Designing a minibinder against a peptide ABC transporter substrate-binding protein

The target is a peptide ABC transporter substrate-binding protein from Pseudomonadota.

Target sequence: MRDIRESDWKVLRRLHPLALDRYCERTLGECVQIATGGAESAHARYLALYRLVQARDKTLGMAFDNPRRSTAIMTLISLARLDLLTASELDALSDETREAILRALEPLD

Starting binder sequence: VSHHSFSRKELMFLEVLEHLLLKMLHRRRRYEKSKSEKDYKRFKRAREDFFGLLDWFKEEFGYV

Folding the sequences together gives this model.
């Protein structure tokens, strides 16, 4: 496994809070949809909301907790797979790192 | 594969490894049908990506 370039590490450190905020905004949007869902009882919506927040918090811890240089490329791939990074933000990475991420996003064919 | 459960972080990274494995196997099958140099290179690249990240995963999480 190749060590991350220092320039790419700095980019991940900058993108980390942006990706975190995007994840939280997406989660809050899901919460609003559940809370205002018309067909379910209030008790059912309350339980679904509780379960959603618990599940999303586990993903938040996995993807955003304690980024390290040794896990940085896999962290970047994981954030990209969650659709939390923009194309222009990927352009800030070295060509080599960006291409590795894009190859990991390619469809099976 | 261990009978013990993987950590949540290991499971997230295993999802990436699974995708790369499936991509590599698909491209191998495509090359086996076409025999083209283009499909060989795509398979070879996918193979390098999968095994490179698999080796990294083993080092990071202490598998031998």
């Amino acid at each position: 496994m190749r060590d991350i370039r220092e320039s790419d590490w700095k980019v991940l450190r900058r993108l980390h809070p942006l990706a975190l905020d995007r994840y939280c905004e997406r989660t809050l949007g899901e919460c609003v949809q559940i809370a205002t869902g018309g067909a379910e009882s209030a008790h059912a919506r309350y339980l679904a909301l509780y379960r959603l927040v618990q599940a999303r918090d586990k993903t938040l811890g996995m993807a955003f907790d304690n980024p390290r240089r040794s896990t940085a490329i896999m962290t970047l791939i994981s954030l990209a797979r969650l659709d939390l990074l923009t194309a222009s933000e990927l352009d800030a990475l070295s060509d080599e790192t960006r291409e590795a991420i894009l190859r990991a996003l390619e469809p099976l064919d | 594969v261990s009978h013990h459960s993987f950590s949540r972080k290991e499971l997230m990274f295993l999802e990436v490894l699974e995708h790369l494995l499936l991509k590599m196997l698909h491209r191998r099958r495509r090359y086996e049908k076409s025999k083209s140099e283009k499909d060989y290179k795509r398979f070879k690249r996918a193979r390098e990506d999968f095994f490179g990240l698999l080796d990294w995963f083993k080092e990071e999480f202490g598998y031998v």

All structures and outcomes here are computed rather than measured, so every effect on binding is a prediction.

The first variant makes the replacements K9Q, K23R and H26Y in the binder's first helix. Lys9 hydrogen-bonds to the backbone of target Met62 and Asp65. Lys23 bonds to the backbone of target Arg103, pairs with Glu106 and touches Leu108, while His26 rests on target Leu108 and Asp109. Computed binding goes up sharply. Gln9 now bonds to target Arg68 and Thr71, Arg23 bonds to the backbone of target Arg103 and Glu106, and Tyr26 keeps the histidine's partners. Binder Arg27 also gains bonds to the backbone of target Pro107 and Leu108. A better hold on this terminal loop may explain the gain, though no single replacement can be credited. This variant becomes the baseline.

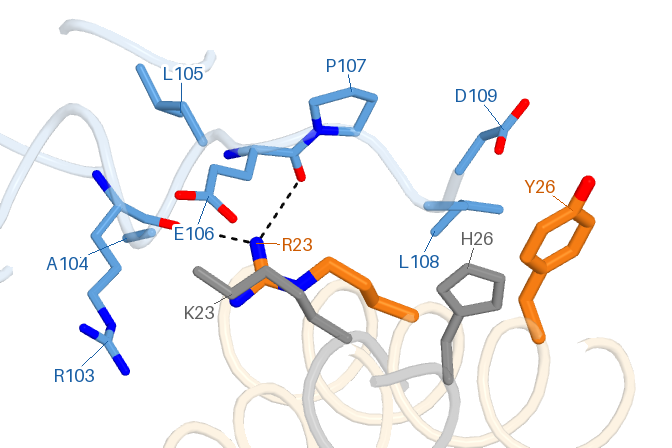
K23R and H26Y beside target Arg103 through Asp109, with old side chains gray, new ones orange and target residues blue. Throughout, dashed lines are the polar contacts of just the one model drawn; some don't hold up in repeat predictions, and the text doesn't count them.

Y26R replaces the tyrosine lying against target Leu108 and Asp109. The variant is predicted to bind worse and is set aside. Arg26 keeps only the Leu108 contact, and binder Arg27 loses its backbone bonds. The ring probably helps hold the target loop where its neighbors can reach it.

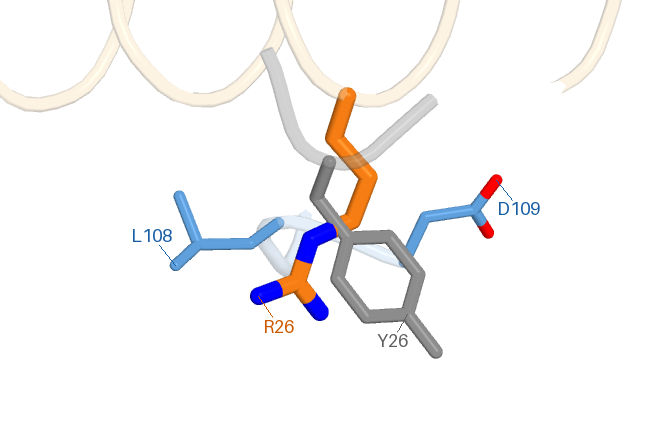
Y26R beside target Leu108 and Asp109.

The next variant combines Y26R with R8Y and D55E. Arg8 lies against target Gly61 and Met62, while Asp55, in the binder's second helix, has no lasting partner. The combination is inferior by the score. Tyr8 touches Met62 and Glu55 stays free. Arg26 forms a salt bridge with target Asp109, but binder Arg27 again loses its backbone bonds, a loss the new charge pair apparently cannot offset.

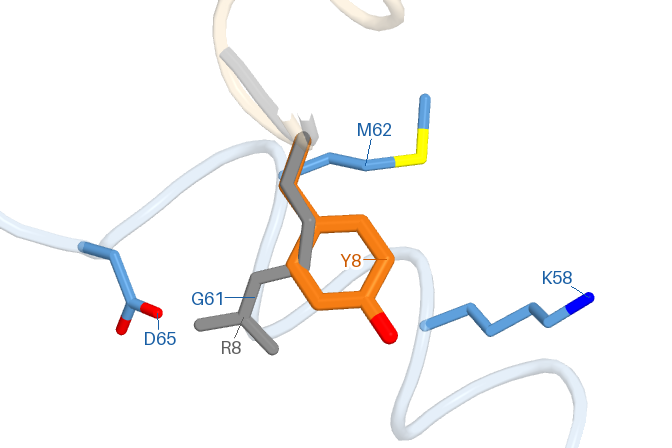
R8Y near target Gly61, Met62 and Asp65.

R8Y alone changes the side chain over target Gly61 and Met62. Computed binding is essentially unchanged, and the baseline stays. Tyrosine covers the same residues, which suggests that Y26R was the main liability in the preceding combination.

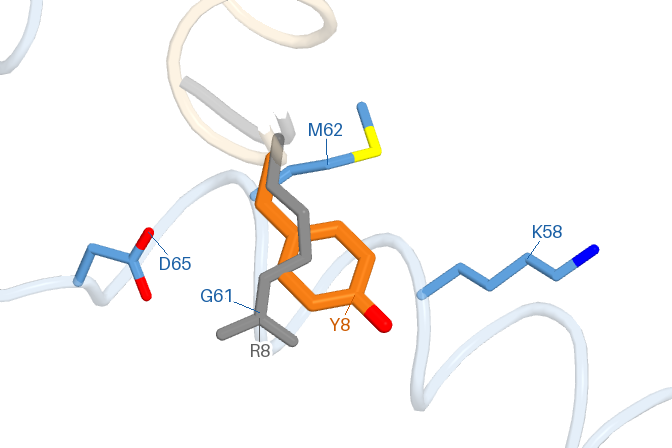
R8Y with target Lys58, Gly61, Met62 and Asp65.

F13Y, Y26F and R45Q come together. Phe13 sits on target Thr71 and Met74, Tyr26 lies on the terminal loop, and Arg45 pairs with target Glu106 while touching the like-charged Arg103. The modelled interface deteriorates severely. The binder can no longer be placed reliably, so contacts cannot show whether the added hydroxyl, the removed hydroxyl or the lost charge is responsible.

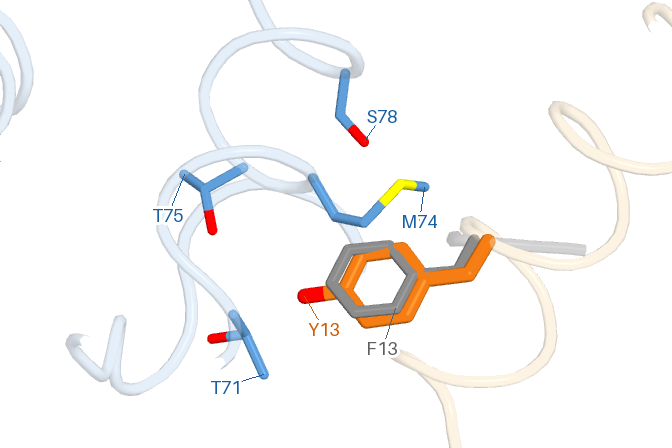
F13Y among target Thr71, Met74, Thr75 and Ser78.

R23A shortens the arginine that bonds to the backbone of target Arg103 and Glu106 and lies along Glu106, Pro107 and Leu108. This replacement is expected to hurt greatly. No dependable arrangement of the complex emerges. Alanine has neither the reach nor the side-chain hydrogen-bond donors of arginine, so binder Arg23 appears to be an anchor.

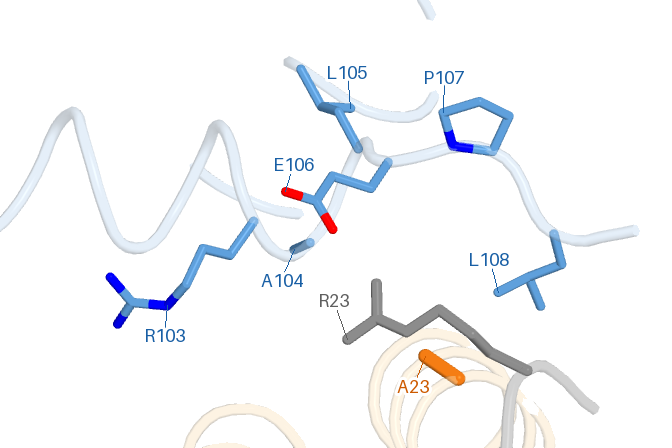
R23A beside target Arg103 through Leu108.

Another variant carries E15P, Y26R and W56F. Glu15 grazes target Met62 and Arg81, Tyr26 meets the terminal loop, and Trp56 covers target Met1, Thr71 and Met74. Computed binding goes down steeply, leaving no trustworthy placement. Proline may disrupt the first helix, adding to the cost already seen for Y26R, but the effects are not separated.

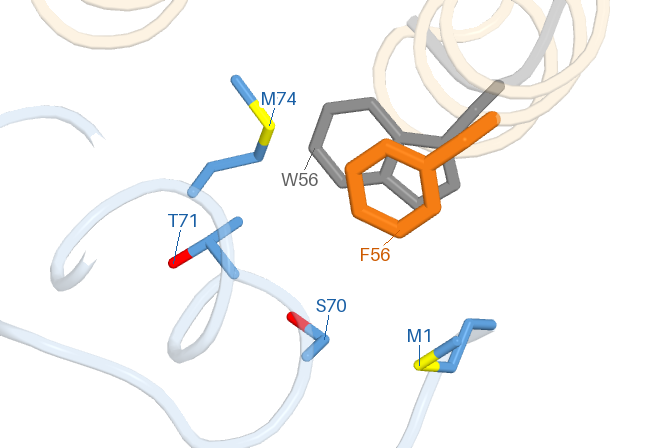
W56F near target Met1, Ser70, Thr71 and Met74.

R8S and R28K replace two arginines in the first helix. Arg8 touches target Gly61 and Met62, whereas Arg28 makes no consistent contact. The pair is superior by the score and becomes the baseline. Ser8 keeps only the Met62 contact and Lys28 remains unengaged, so the contacts do not explain the gain or assign it to either replacement.

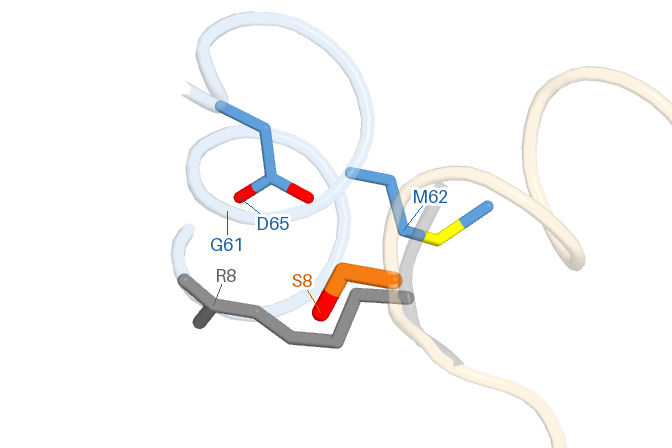
R8S near target Gly61, Met62 and Asp65.

S8Y, E15T and W56Q follow. Ser8 touches target Met62, Glu15 brushes target Met62 and Arg81, and Trp56 lies over target Met1, Thr71 and Met74. The variant is predicted to bind much worse, and its position on the target is uncertain. Threonine's low helix propensity and the exchange of an aromatic ring for a polar amide are both plausible causes.

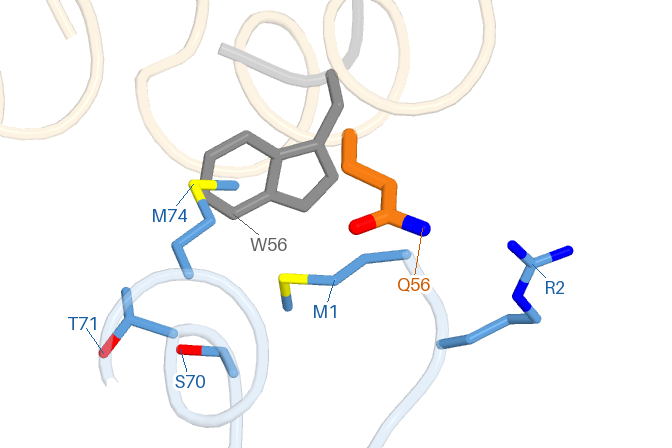
W56Q near target Met1, Arg2, Ser70, Thr71 and Met74.

Y26F, R27K and R45Y all face the target's terminal loop. Tyr26 rests on its Leu108 and Asp109, both arginines pair with its Glu106, and Arg27 also bonds to its backbone. The result is far inferior by the score. Phe26 touches only Leu108, Lys27 keeps the salt bridge without the backbone bonds, and Tyr45 has no stable partner. Binder Arg23 loses its backbone bonds too, suggesting that charge pairing alone does not secure this loop.

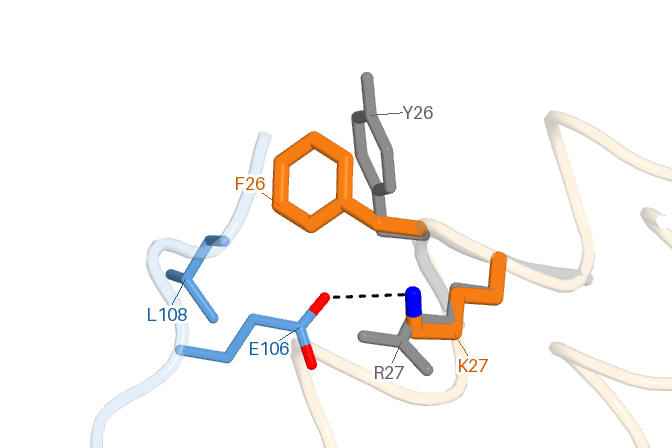
R27K and Y26F near target Glu106 and Leu108, with the old binder laid onto the new pose.

The next replacements are V16I, H19M and R45Q. Val16 contacts target Met74 and Ile77, His19 bonds to the backbone of target Glu106, and Arg45 pairs with that glutamate's side chain. Together they are expected to hurt considerably. Ile16 and Met19 both reach target Arg81, but the backbone bond and salt bridge disappear, with Gln45 touching only target Arg103. The added packing seems a poor exchange for those polar contacts.

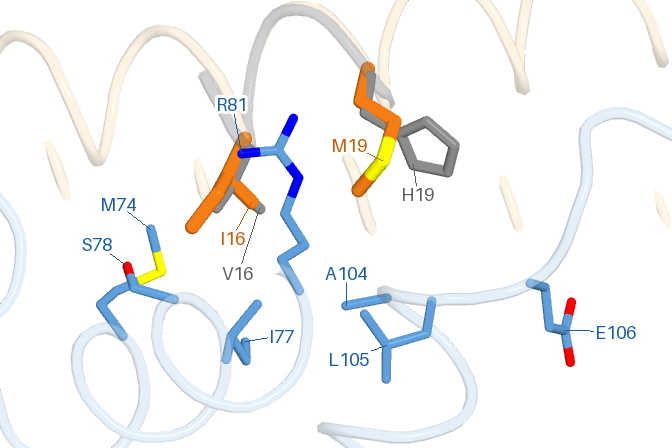
V16I and H19M near target Met74, Ile77, Arg81 and Glu106.

L11F, E59D and E60H involve both helices. Leu11 skims target Met62 and Glu59 has no regular partner, while Glu60 pairs with target Arg68, bonds to Ser70 and touches Thr71. The modelled interface deteriorates markedly. Phe11 settles on Met62 and Asp59 stays free, but His60 retains only the Thr71 contact. Losing the carboxylate at binder position 60 is the likeliest cause, though it is not isolated.

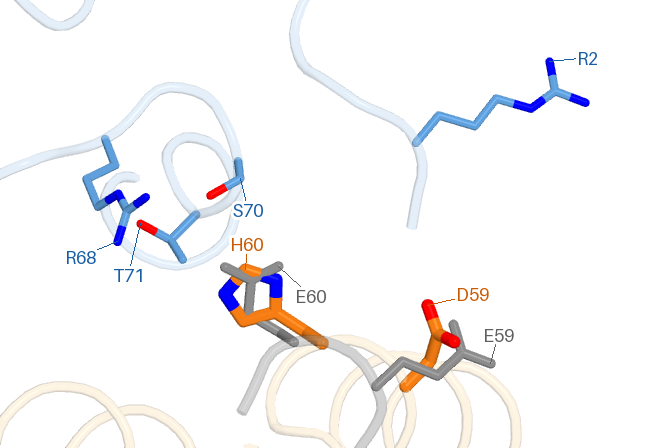
E60H and E59D near target Arg2, Arg68, Ser70 and Thr71.

W56F alone shrinks the ring over target Met1, Thr71 and Met74. The variant is about level by the score, so the baseline keeps tryptophan. Phe56 only brushes target Ser70, while binder Ser8 and Gln9 gain bonds to target Asp65 and binder Met12 reaches target Met74. Either the tryptophan's packing matters little or these adjustments compensate for it.

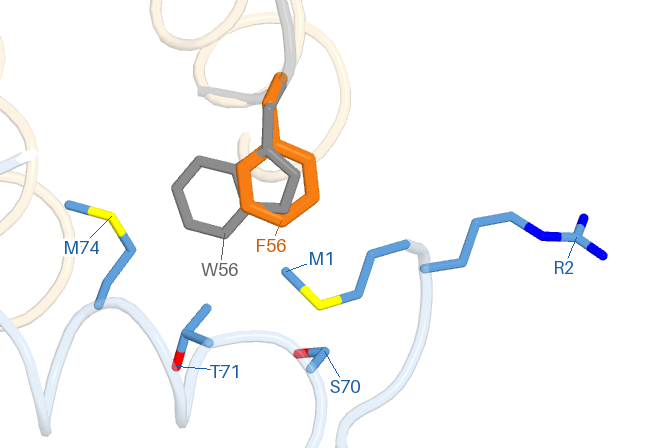
W56F with target Met1, Arg2, Ser70, Thr71 and Met74.

F13R, L20F and F61Y are combined next. Phe13 lies on target Thr71 and Met74, while Leu20 and Phe61 lightly touch target Ala104 and Arg68, respectively. Computed binding goes down by a wide margin. Arg13 keeps only Met74, Phe20 presses on target Arg103 and Ala104, and Tyr61 is unengaged. Binder Arg23 loses its backbone bonds. The charge at position 13 may suit a methionine surface poorly, or the bulk at position 20 may displace the anchor.

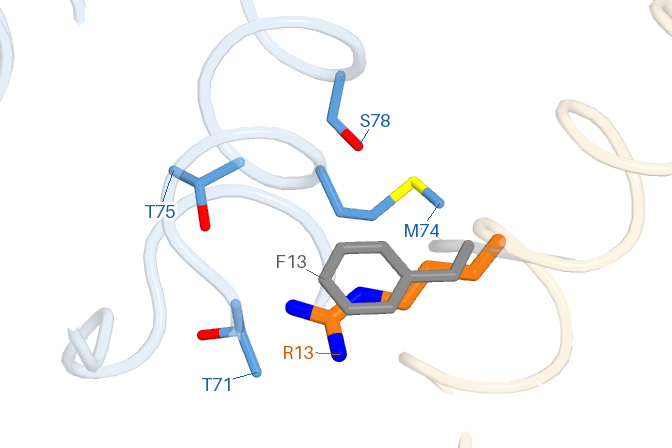
F13R among target Thr71, Met74, Thr75 and Ser78.

F13Y and R23H alter the ring on target Thr71 and Met74 and the arginine bonded to the backbone of target Arg103 and Glu106. The pair is predicted to bind far worse, with no reliable docking arrangement. Histidine is probably too short to replace arginine, in keeping with R23A, although Tyr13 may contribute.

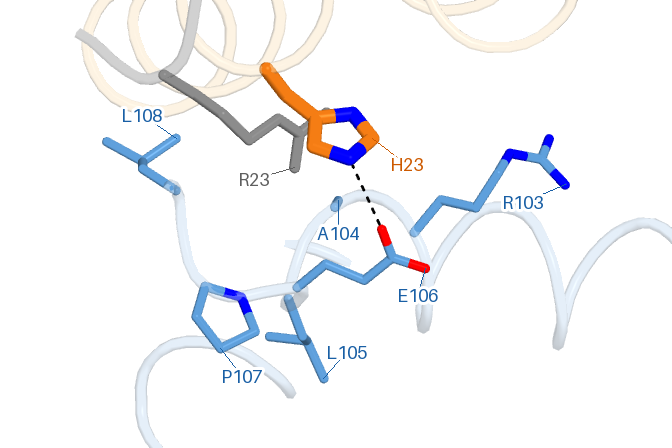
R23H beside target Arg103 through Leu108.

Y26H and L53F change the tyrosine on target Leu108 and Asp109 and the leucine on target Met74. The modelled interface deteriorates. His26 keeps the same partners, and Phe53 spreads over target Met1, Met74, Ile77 and Ala104. The contacts give no clear reason for the decline, and broader contact evidently does not guarantee a better prediction.

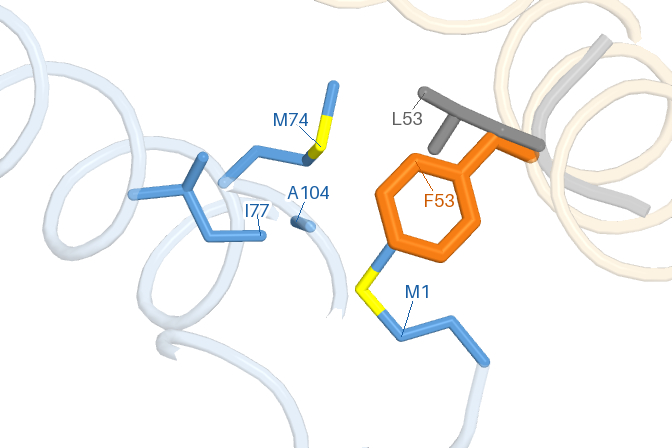
L53F among target Met1, Met74, Ile77 and Ala104.

F13L and R45A replace the phenylalanine on target Thr71 and Met74 and the arginine paired with target Glu106. This variant is greatly inferior by the score, and its bound geometry is unresolved. The loss of the ring, the salt bridge or both could be responsible.

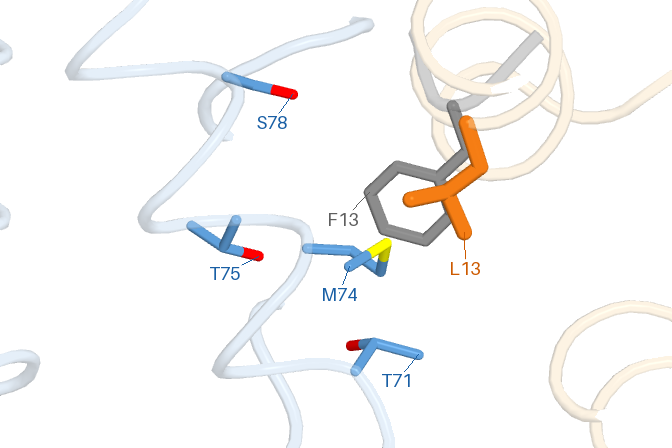
F13L among target Thr71, Met74, Thr75 and Ser78.

V16Q replaces the valine against target Met74 and Ile77. The replacement is expected to help and is kept. Gln16 gives up Ile77 but still lies on Met74, and it hydrogen-bonds to target Arg81 and the backbone of target Ala104. Binder Ser8 and Gln9 gain bonds to target Asp65, while binder His19 loses its backbone bond. Glutamine probably suits this site because its methylene groups can pack while its amide reaches polar partners that valine and isoleucine cannot bond to.

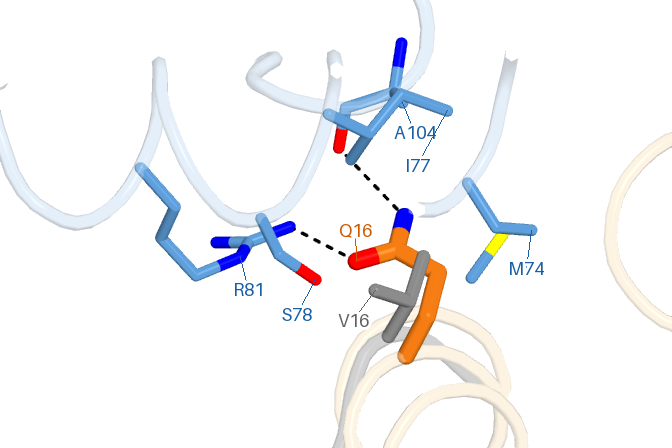
V16Q among target Met74, Ile77, Ser78, Arg81 and Ala104.

The best design carries R8S, K9Q, V16Q, K23R, H26Y and R28K. It is predicted to bind far better than the starting binder, with a confidently modelled interface.

Final binder sequence: VSHHSFSSQELMFLEQLEHLLLRMLYRKRRYEKSKSEKDYKRFKRAREDFFGLLDWFKEEFGYV

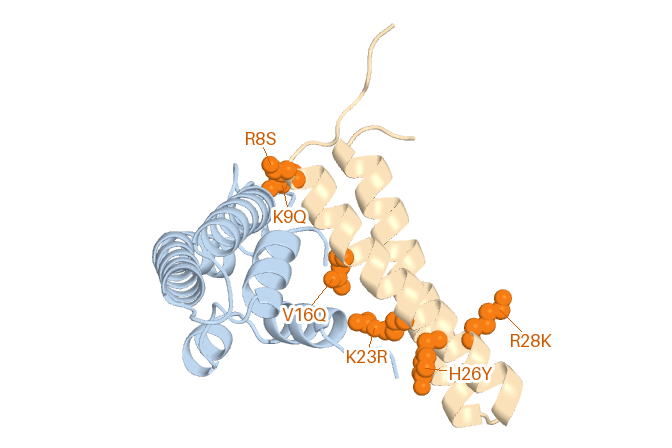
The final complex, with the target pale blue, the binder pale orange and side chains that differ from the start as orange spheres.

The predictions favor a binder that grips the target from Arg103 to Asp109, especially along its backbone. Single replacements support arginine at binder position 23 and tyrosine over arginine at 26. Binder Arg27 and Arg45, both paired with target Glu106, also appear worth keeping, on evidence from combined replacements. Binder Arg42 and Asp49 contact the same stretch but remain untested.

Elsewhere, the predictions favor glutamine at binder position 16, linking target Met74, Arg81 and Ala104. Less directly, they support phenylalanine at 13 against target Thr71 and Met74, glutamate at 60 beside target Arg68 and Ser70, and neutral polar side chains at 8 and 9 near target Asp65. Binder position 56 accepts either tryptophan or phenylalanine. They argue against shortening binder Arg23, trading hydrogen bonds and salt bridges for bulk, and, more tentatively, placing proline within the first helix.